# Engineering a nanobody against a redoxin family protein

The target is a redoxin family protein from Pseudomonadota.

Target sequence, possibly a single domain: ATVPQALFSLKTPDNRPASVFLKKDKPTLIKFWASWCPLCLSELGQTEKWAQDAKFSSANLITVASPGFLHEKKDGDFQKWYAGLNYPKLPVVTDNGGTIAQSLNISVYPSWALI

Starting nanobody, numbered sequentially along the chain: EVKLVESGGGLVQPGGSLRLSCAASGSLDGLLILGWYRQTPGKQRDLVADIIMGIRKNYGDSVKGRFTISRDNTKNTVYLQMNSLKPEDTAVYYCYGLNFGDNEYWGQGTQVTVSS

Structure prediction before any mutation:
Amino acid sequence: ATVPQALFSLKTPDNRPASVFLKKDKPTLIKFWASWCPLCLSELGQTEKWAQDAKFSSANLITVASPGFLHEKKDGDFQKWYAGLNYPKLPVVTDNGGTIAQSLNISVYPSWALI
Amino acid sequence: EVKLVESGGGLVQPGGSLRLSCAASGSLDGLLILGWYRQTPGKQRDLVADIIMGIRKNYGDSVKGRFTISRDNTKNTVYLQMNSLKPEDTAVYYCYGLNFGDNEYWGQGTQVTVSS
């Protein structure tokens, strides 16, 4: 499967399909982040604002967390931890095992990719 | 800090062409979004064209097929080629940049006037 196909198969932390954030005719701008990354956490609010901002309307702007990859919490623990945050409009999908991050050679957080 | 300086604006007849240039004081590789907006008096700045992460080009609906955005990384310059100009393209055109840290950069603007 291509990286775009794999992305569409992912789900949000509350189990909605990633397609709620993705239109097929737009490129997808991805921010990779982790719960243990202080800079990432400090930027979540900015990213939430960007996701609602018209300057990004030409792309799907989403973030990807990768449970079980690079020391991230396992899926169930990540979901519980994320449920305690207050970013209701932040587009987050989870990629258990970091398959997409590995495909794109993501080794540091935060990192951006465009597909 | 990145400074953006536009040039190439002017008066042109309908159907004519202009090429706008935007010289950046630093590398374009640090910019998440780089592009062009335009503004008529009393209205918000509207997207004309942009490049996301130096790869994906996007255009406003009213300029698709007539305008082309491009960049030259060796000159740290972004261009807007404007063909088949119409009176409704009359506006101040601004170069715009956004880095990954949410710092926005705007040029001073260059006037484009399309009139007989």

All structures and affinity changes here are computed predictions, with no measurements behind them.

1. The first mutant makes two edits to the starting nanobody, I52S in CDR2 and L98I in CDR3. I52 rests against target L114, and L98 against target W50, K55 and F56. Predicted affinity falls sharply, and the starting design remains the incumbent. No reliable bound structure emerges. Either the loss of a hydrophobic side chain at 52 or the altered branching at 98 could be responsible.

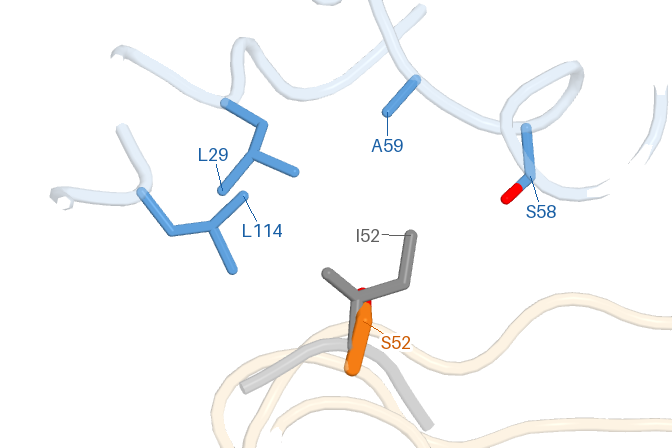
I52S overlaid on the earlier design's pose near target L29, S58, A59 and L114, with the old side chain gray, the new one orange and target residues blue. The close-ups each come from a single predicted structure, whose polar contacts are dashed; some don't hold up in repeat predictions, and the text doesn't count them.

2. M53W replaces a CDR2 methionine that nestles among target L29, W112, A113 and L114. The result is a large fall in predicted affinity. The mutant cannot be placed on the target with confidence, perhaps because a rigid indole does not fit where flexible methionine does.

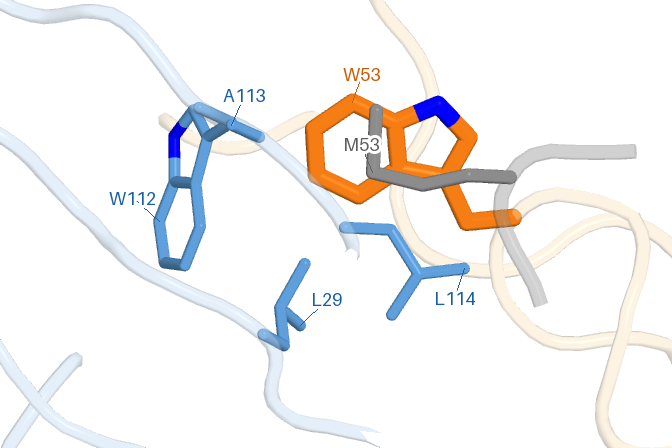
M53W among target L29, W112, A113 and L114.

3. N99S and E104R alter CDR3, where N99 grazes target W50 and E104 forms a salt bridge with target K55. Predicted affinity falls steeply, and the binding mode becomes uncertain. Repulsion between the new arginine and the target lysine is a plausible cause, although N99S may contribute.

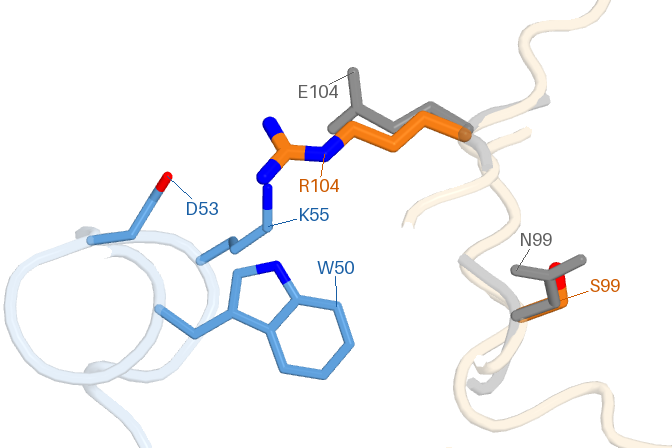
E104R and N99S overlaid on the earlier design's pose, with target W50, D53 and K55.

4. R56Y exchanges a CDR2 arginine that lies against P27, in a target loop. Predicted affinity rises greatly, and this mutant becomes the incumbent. Tyrosine touches the same proline, so the gain probably reflects a better contact: aromatic faces tend to stack well on proline rings.

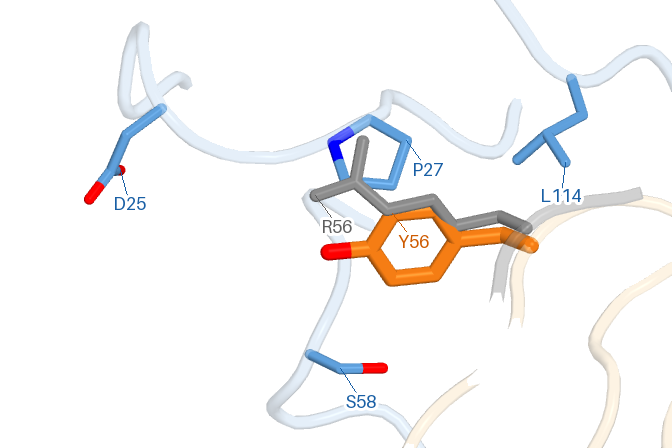
R56Y beside target D25, P27, S58 and L114.

5. I52S is now paired with L98F. In the incumbent, I52 only brushes target L29, S58, A59 and L114, while L98 still meets target W50, K55 and F56. Predicted affinity falls far, leaving no dependable model of the complex. Phenylalanine may crowd the site, but its effect cannot be separated from that of the serine.

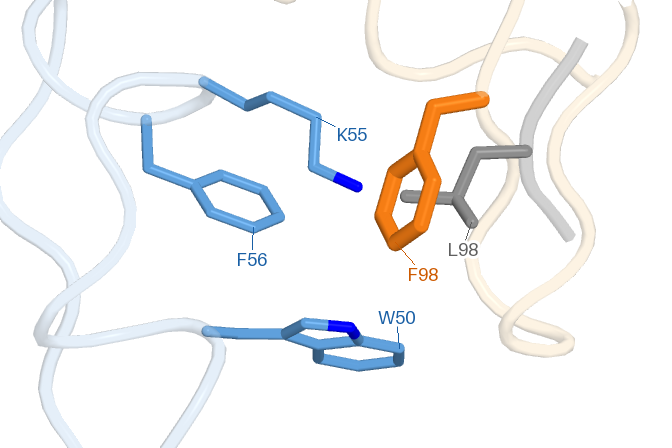
L98F with target W50, K55 and F56.

6. D102E lengthens a CDR3 aspartate that contacts the target's helical residues Q46 and W50 and hydrogen-bonds to the latter. Predicted affinity falls sharply, and the new contacts are uncertain. Since the charge is unchanged, the likely problem is reach, with the extra methylene carrying the carboxylate out of position.

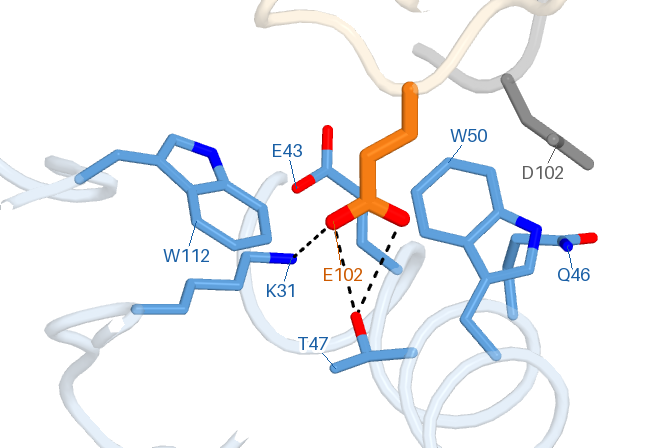
D102E with nearby target residues, including Q46, W50 and W112.

7. Y56R restores arginine against target P27, while G101S replaces a CDR3 glycine that skims target Q46. There is a large fall in predicted affinity. R56 still meets the proline, and S101 has no lasting partner on the target. Losing the tyrosine is the simplest explanation, given its effect alone in mutant 4.

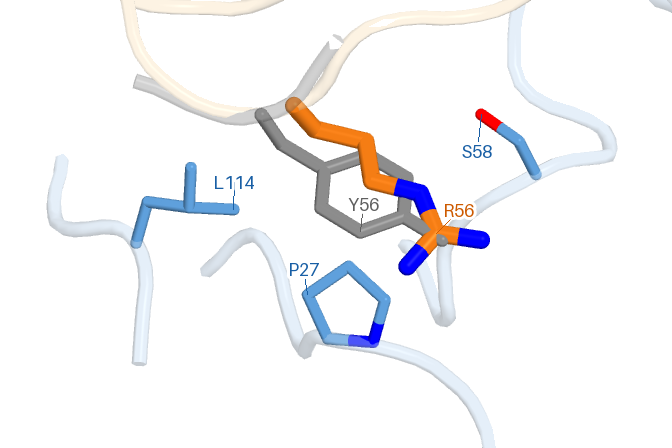
Y56R near target P27, S58 and L114.

8. Y56K puts lysine in place of the tyrosine on target P27. Predicted affinity falls steeply. Lysine keeps the contact, but like arginine it is flexible and positively charged, and it probably covers the proline less well than a ring does.

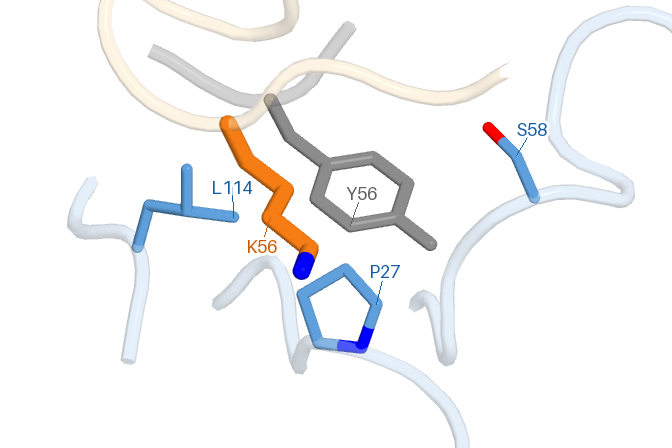
Y56K near target P27, S58 and L114.

9. Y56W swaps the same tyrosine, resting on target P27, for tryptophan. Predicted affinity is essentially unchanged, and the incumbent keeps Y56. The indole also lies on the proline, suggesting that an aromatic face matters more here than the tyrosine hydroxyl.

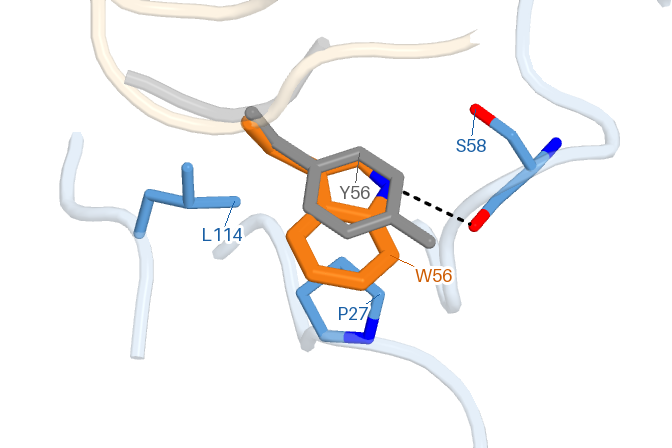
Y56W near target P27, S58 and L114.

10. F100W and E104Y enlarge two CDR3 residues. F100 leans on target W112, whereas E104 now makes only glancing contact with target K55. Predicted affinity falls heavily, and no trustworthy complex is obtained. The larger ring at 100 may not fit, or the charge at 104 may be missed.

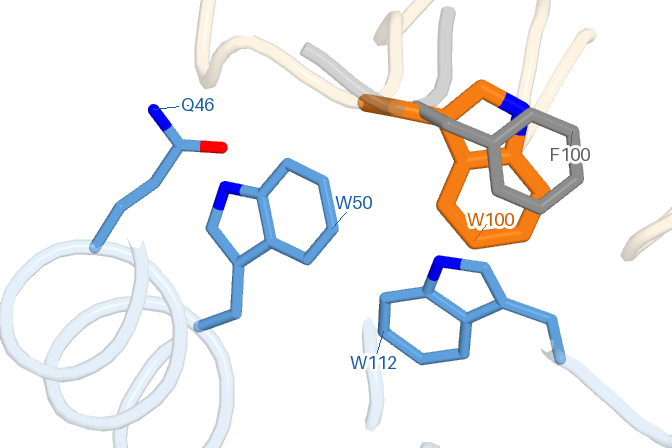
F100W with target Q46, W50 and W112.

11. L98G removes the side chain that sits against target W50, K55 and F56. A steep fall in predicted affinity follows, with no clear bound arrangement. Glycine probably leaves a gap beside the two target aromatics and may also loosen CDR3.

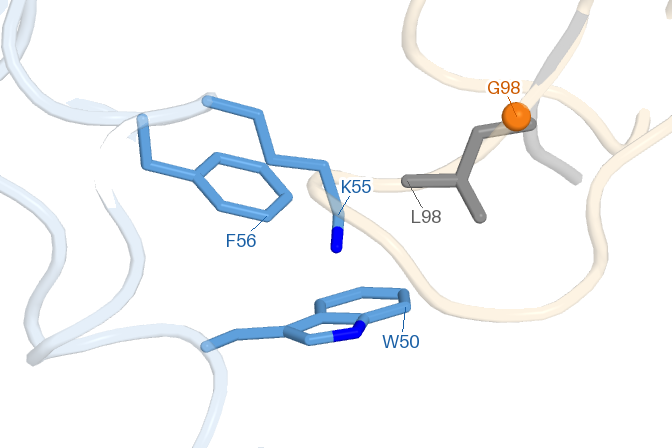
L98G overlaid on the earlier design's pose, with target W50, K55 and F56.

12. I52H and L98D replace the isoleucine lightly touching target L29, S58, A59 and L114 and the leucine on target W50, K55 and F56. Predicted affinity falls sharply, and the nanobody's placement is again uncertain. Burying aspartate against aromatic rings is likely to be costly, though the histidine may share the blame.

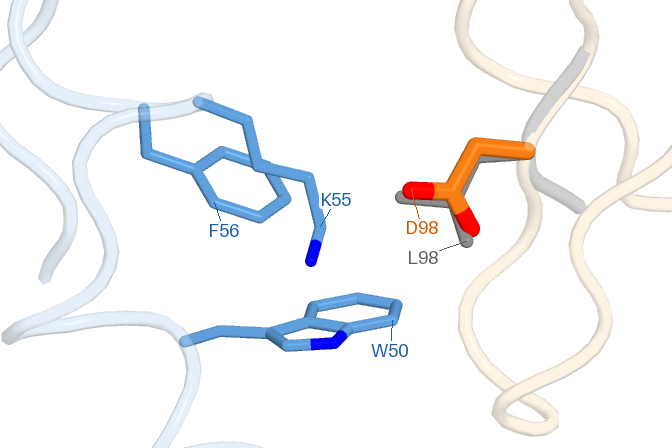
L98D overlaid on the earlier design's pose, with target W50, K55 and F56.

13. I55R in CDR2 is combined with G101S. I55 contacts L114, in a target strand, and G101 just reaches target Q46. Predicted affinity rises, and both edits pass into the incumbent. R55 keeps the contact with target L114 and adds a hydrogen bond to its backbone, while S101 makes no persistent target contact. The new bond is a plausible source of the gain, but neither edit is tested alone.

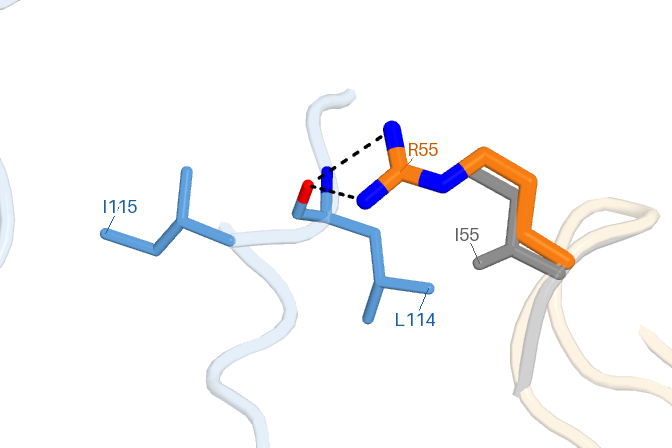
I55R beside target L114 and I115.

14. Y56W is made in the new incumbent, whose tyrosine still covers target P27. Predicted affinity holds about level, so Y56 stays. Tryptophan retains the proline contact and hydrogen-bonds to both the backbone and side chain of target S58. These bonds bring no evident benefit, perhaps because they merely replace bonds to water.

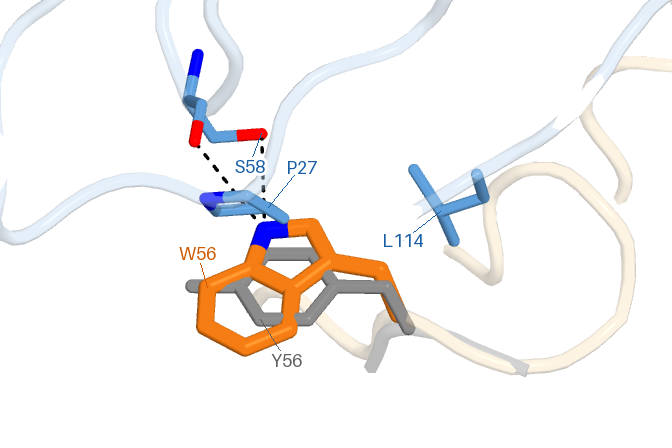
Y56W with target P27, S58 and L114.

15. L98A shortens the leucine that meets target W50, K55 and F56. Predicted affinity falls. Alanine reaches only target W50, and the interface shifts around it. Binder L32 trades target F56 for W112, binder Y37 and I52 pick up target K55 and L29 respectively, and binder D102 loses its hydrogen bond to target W50. The added contacts apparently do not make up for those lost.

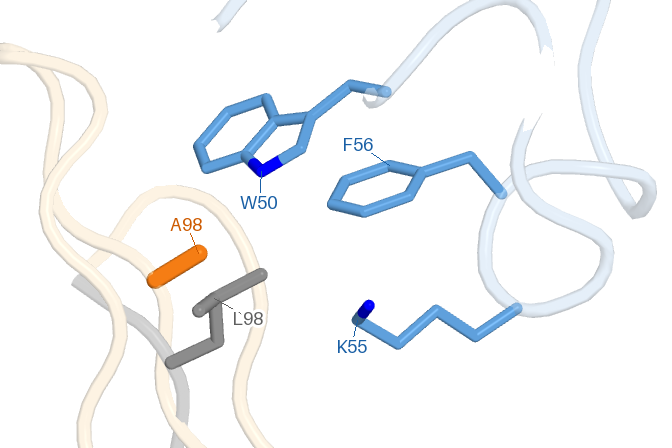
L98A with target W50, K55 and F56.

16. R55Y and Y56T change neighbors in CDR2. R55 lies against target L114 and hydrogen-bonds to its backbone, and Y56 sits on target P27. Predicted affinity falls a long way. Both new residues touch the same partners as before, but the backbone bond and the ring at 56 are gone, and each loss may contribute.

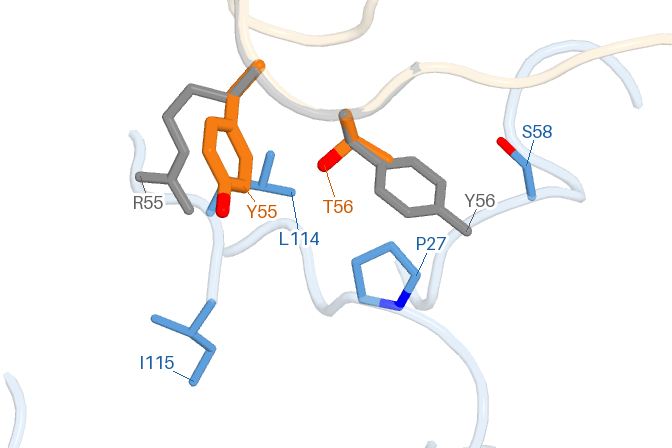
R55Y and Y56T with target P27, S58, L114 and I115.

17. E104T replaces the glutamate in marginal contact with target K55. The mutant shows a fall in predicted affinity. Threonine finds no stable partner, and binder N58 loses its hydrogen bond to target S58. Opposite charges attract without touching, so the glutamate may do more than its light contact suggests.

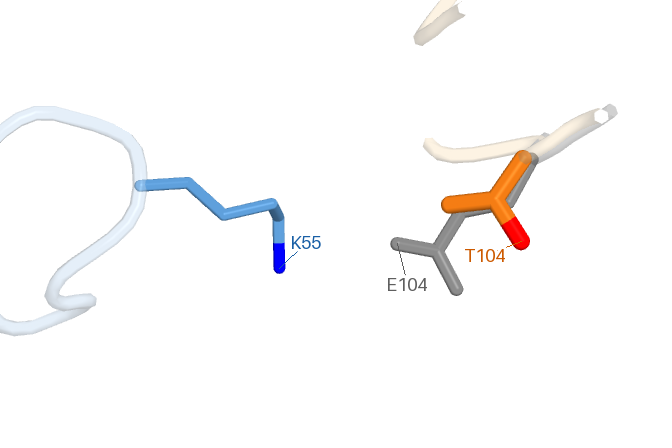
E104T near target K55.

18. L32I moves the branch point of a CDR1 side chain that contacts target L29, W50 and F56. Predicted affinity rises, making this mutant the incumbent. I32 keeps target W50 and F56 and exchanges L29 for W112. Target K55 loses its contact with binder L98 but gains one with binder Y96 and a salt bridge with binder E104. The backbone of binder F100 also hydrogen-bonds to target Q46. The benefit may therefore come from a resettling of the wider interface.

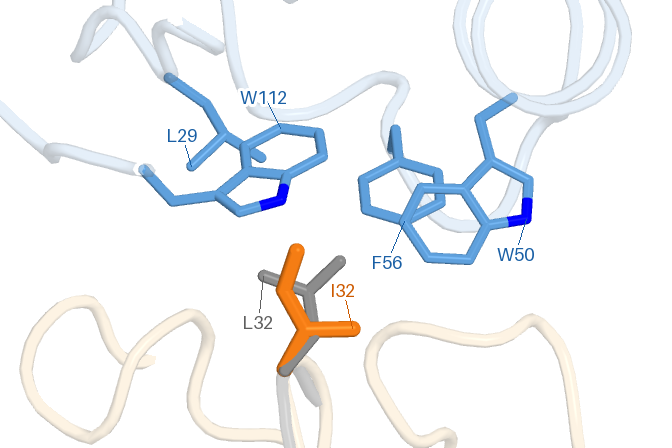
L32I among target L29, W50, F56 and W112.

19. Y56T, this time alone, replaces the tyrosine on target P27. Predicted affinity falls, and the incumbent stands. Threonine still reaches the proline but presumably offers it less surface. The fall is smaller than in mutant 16, hinting that R55Y also carries a cost, although the two backgrounds differ.

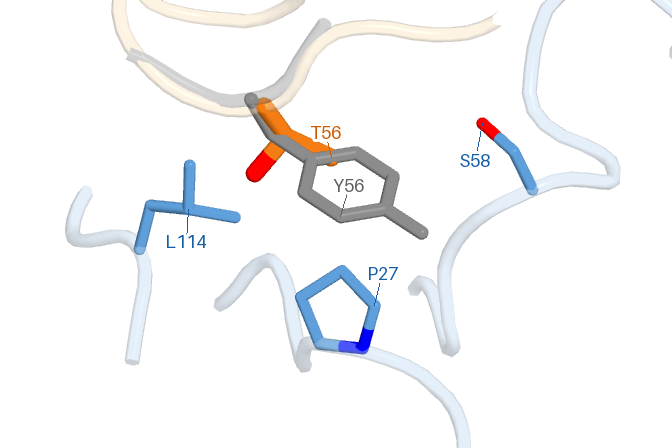
Y56T near target P27, S58 and L114.

The best design is mutant 18, which carries L32I, I55R, R56Y and G101S. Its interface is modelled with confidence, and its predicted affinity is far above that of the starting nanobody.

Final sequence: EVKLVESGGGLVQPGGSLRLSCAASGSLDGLIILGWYRQTPGKQRDLVADIIMGRYKNYGDSVKGRFTISRDNTKNTVYLQMNSLKPEDTAVYYCYGLNFSDNEYWGQGTQVTVSS

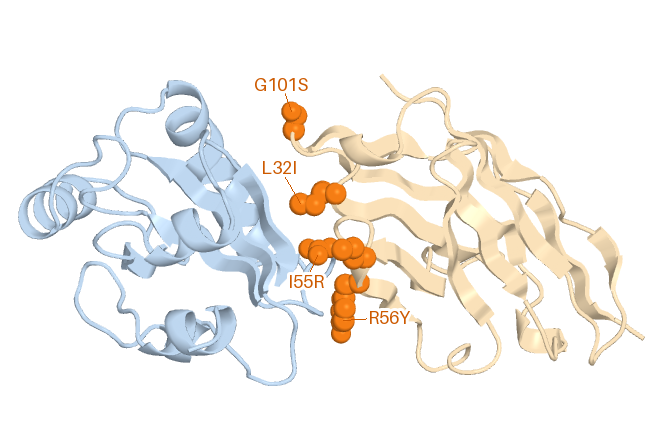
The final complex, with the target pale blue, the binder pale orange and side chains that differ from the start as orange spheres.

Against this target, the predictions favor closely fitted hydrophobic side chains on the surface formed by its L29, W50, F56, W112 and L114. The binder supplies isoleucine at 32 and 33, flexible methionine at 53, leucine at 98 and phenylalanine at 100, though I33 is never varied and F100 is never varied alone. The clearest gain comes from an aromatic ring at binder position 56 against target P27, where tyrosine and tryptophan serve about equally.

Around this core, the predictions favor a short acid at binder position 102 for target W50, and glutamate at 104 for target K55. Arginine at binder position 55 probably helps by bonding to the backbone of target L114. The binder edits to avoid are shrinking L98, placing tryptophan at 53, lengthening D102, removing the negative charge at 104, and replacing the ring at 56 with a basic or small polar side chain.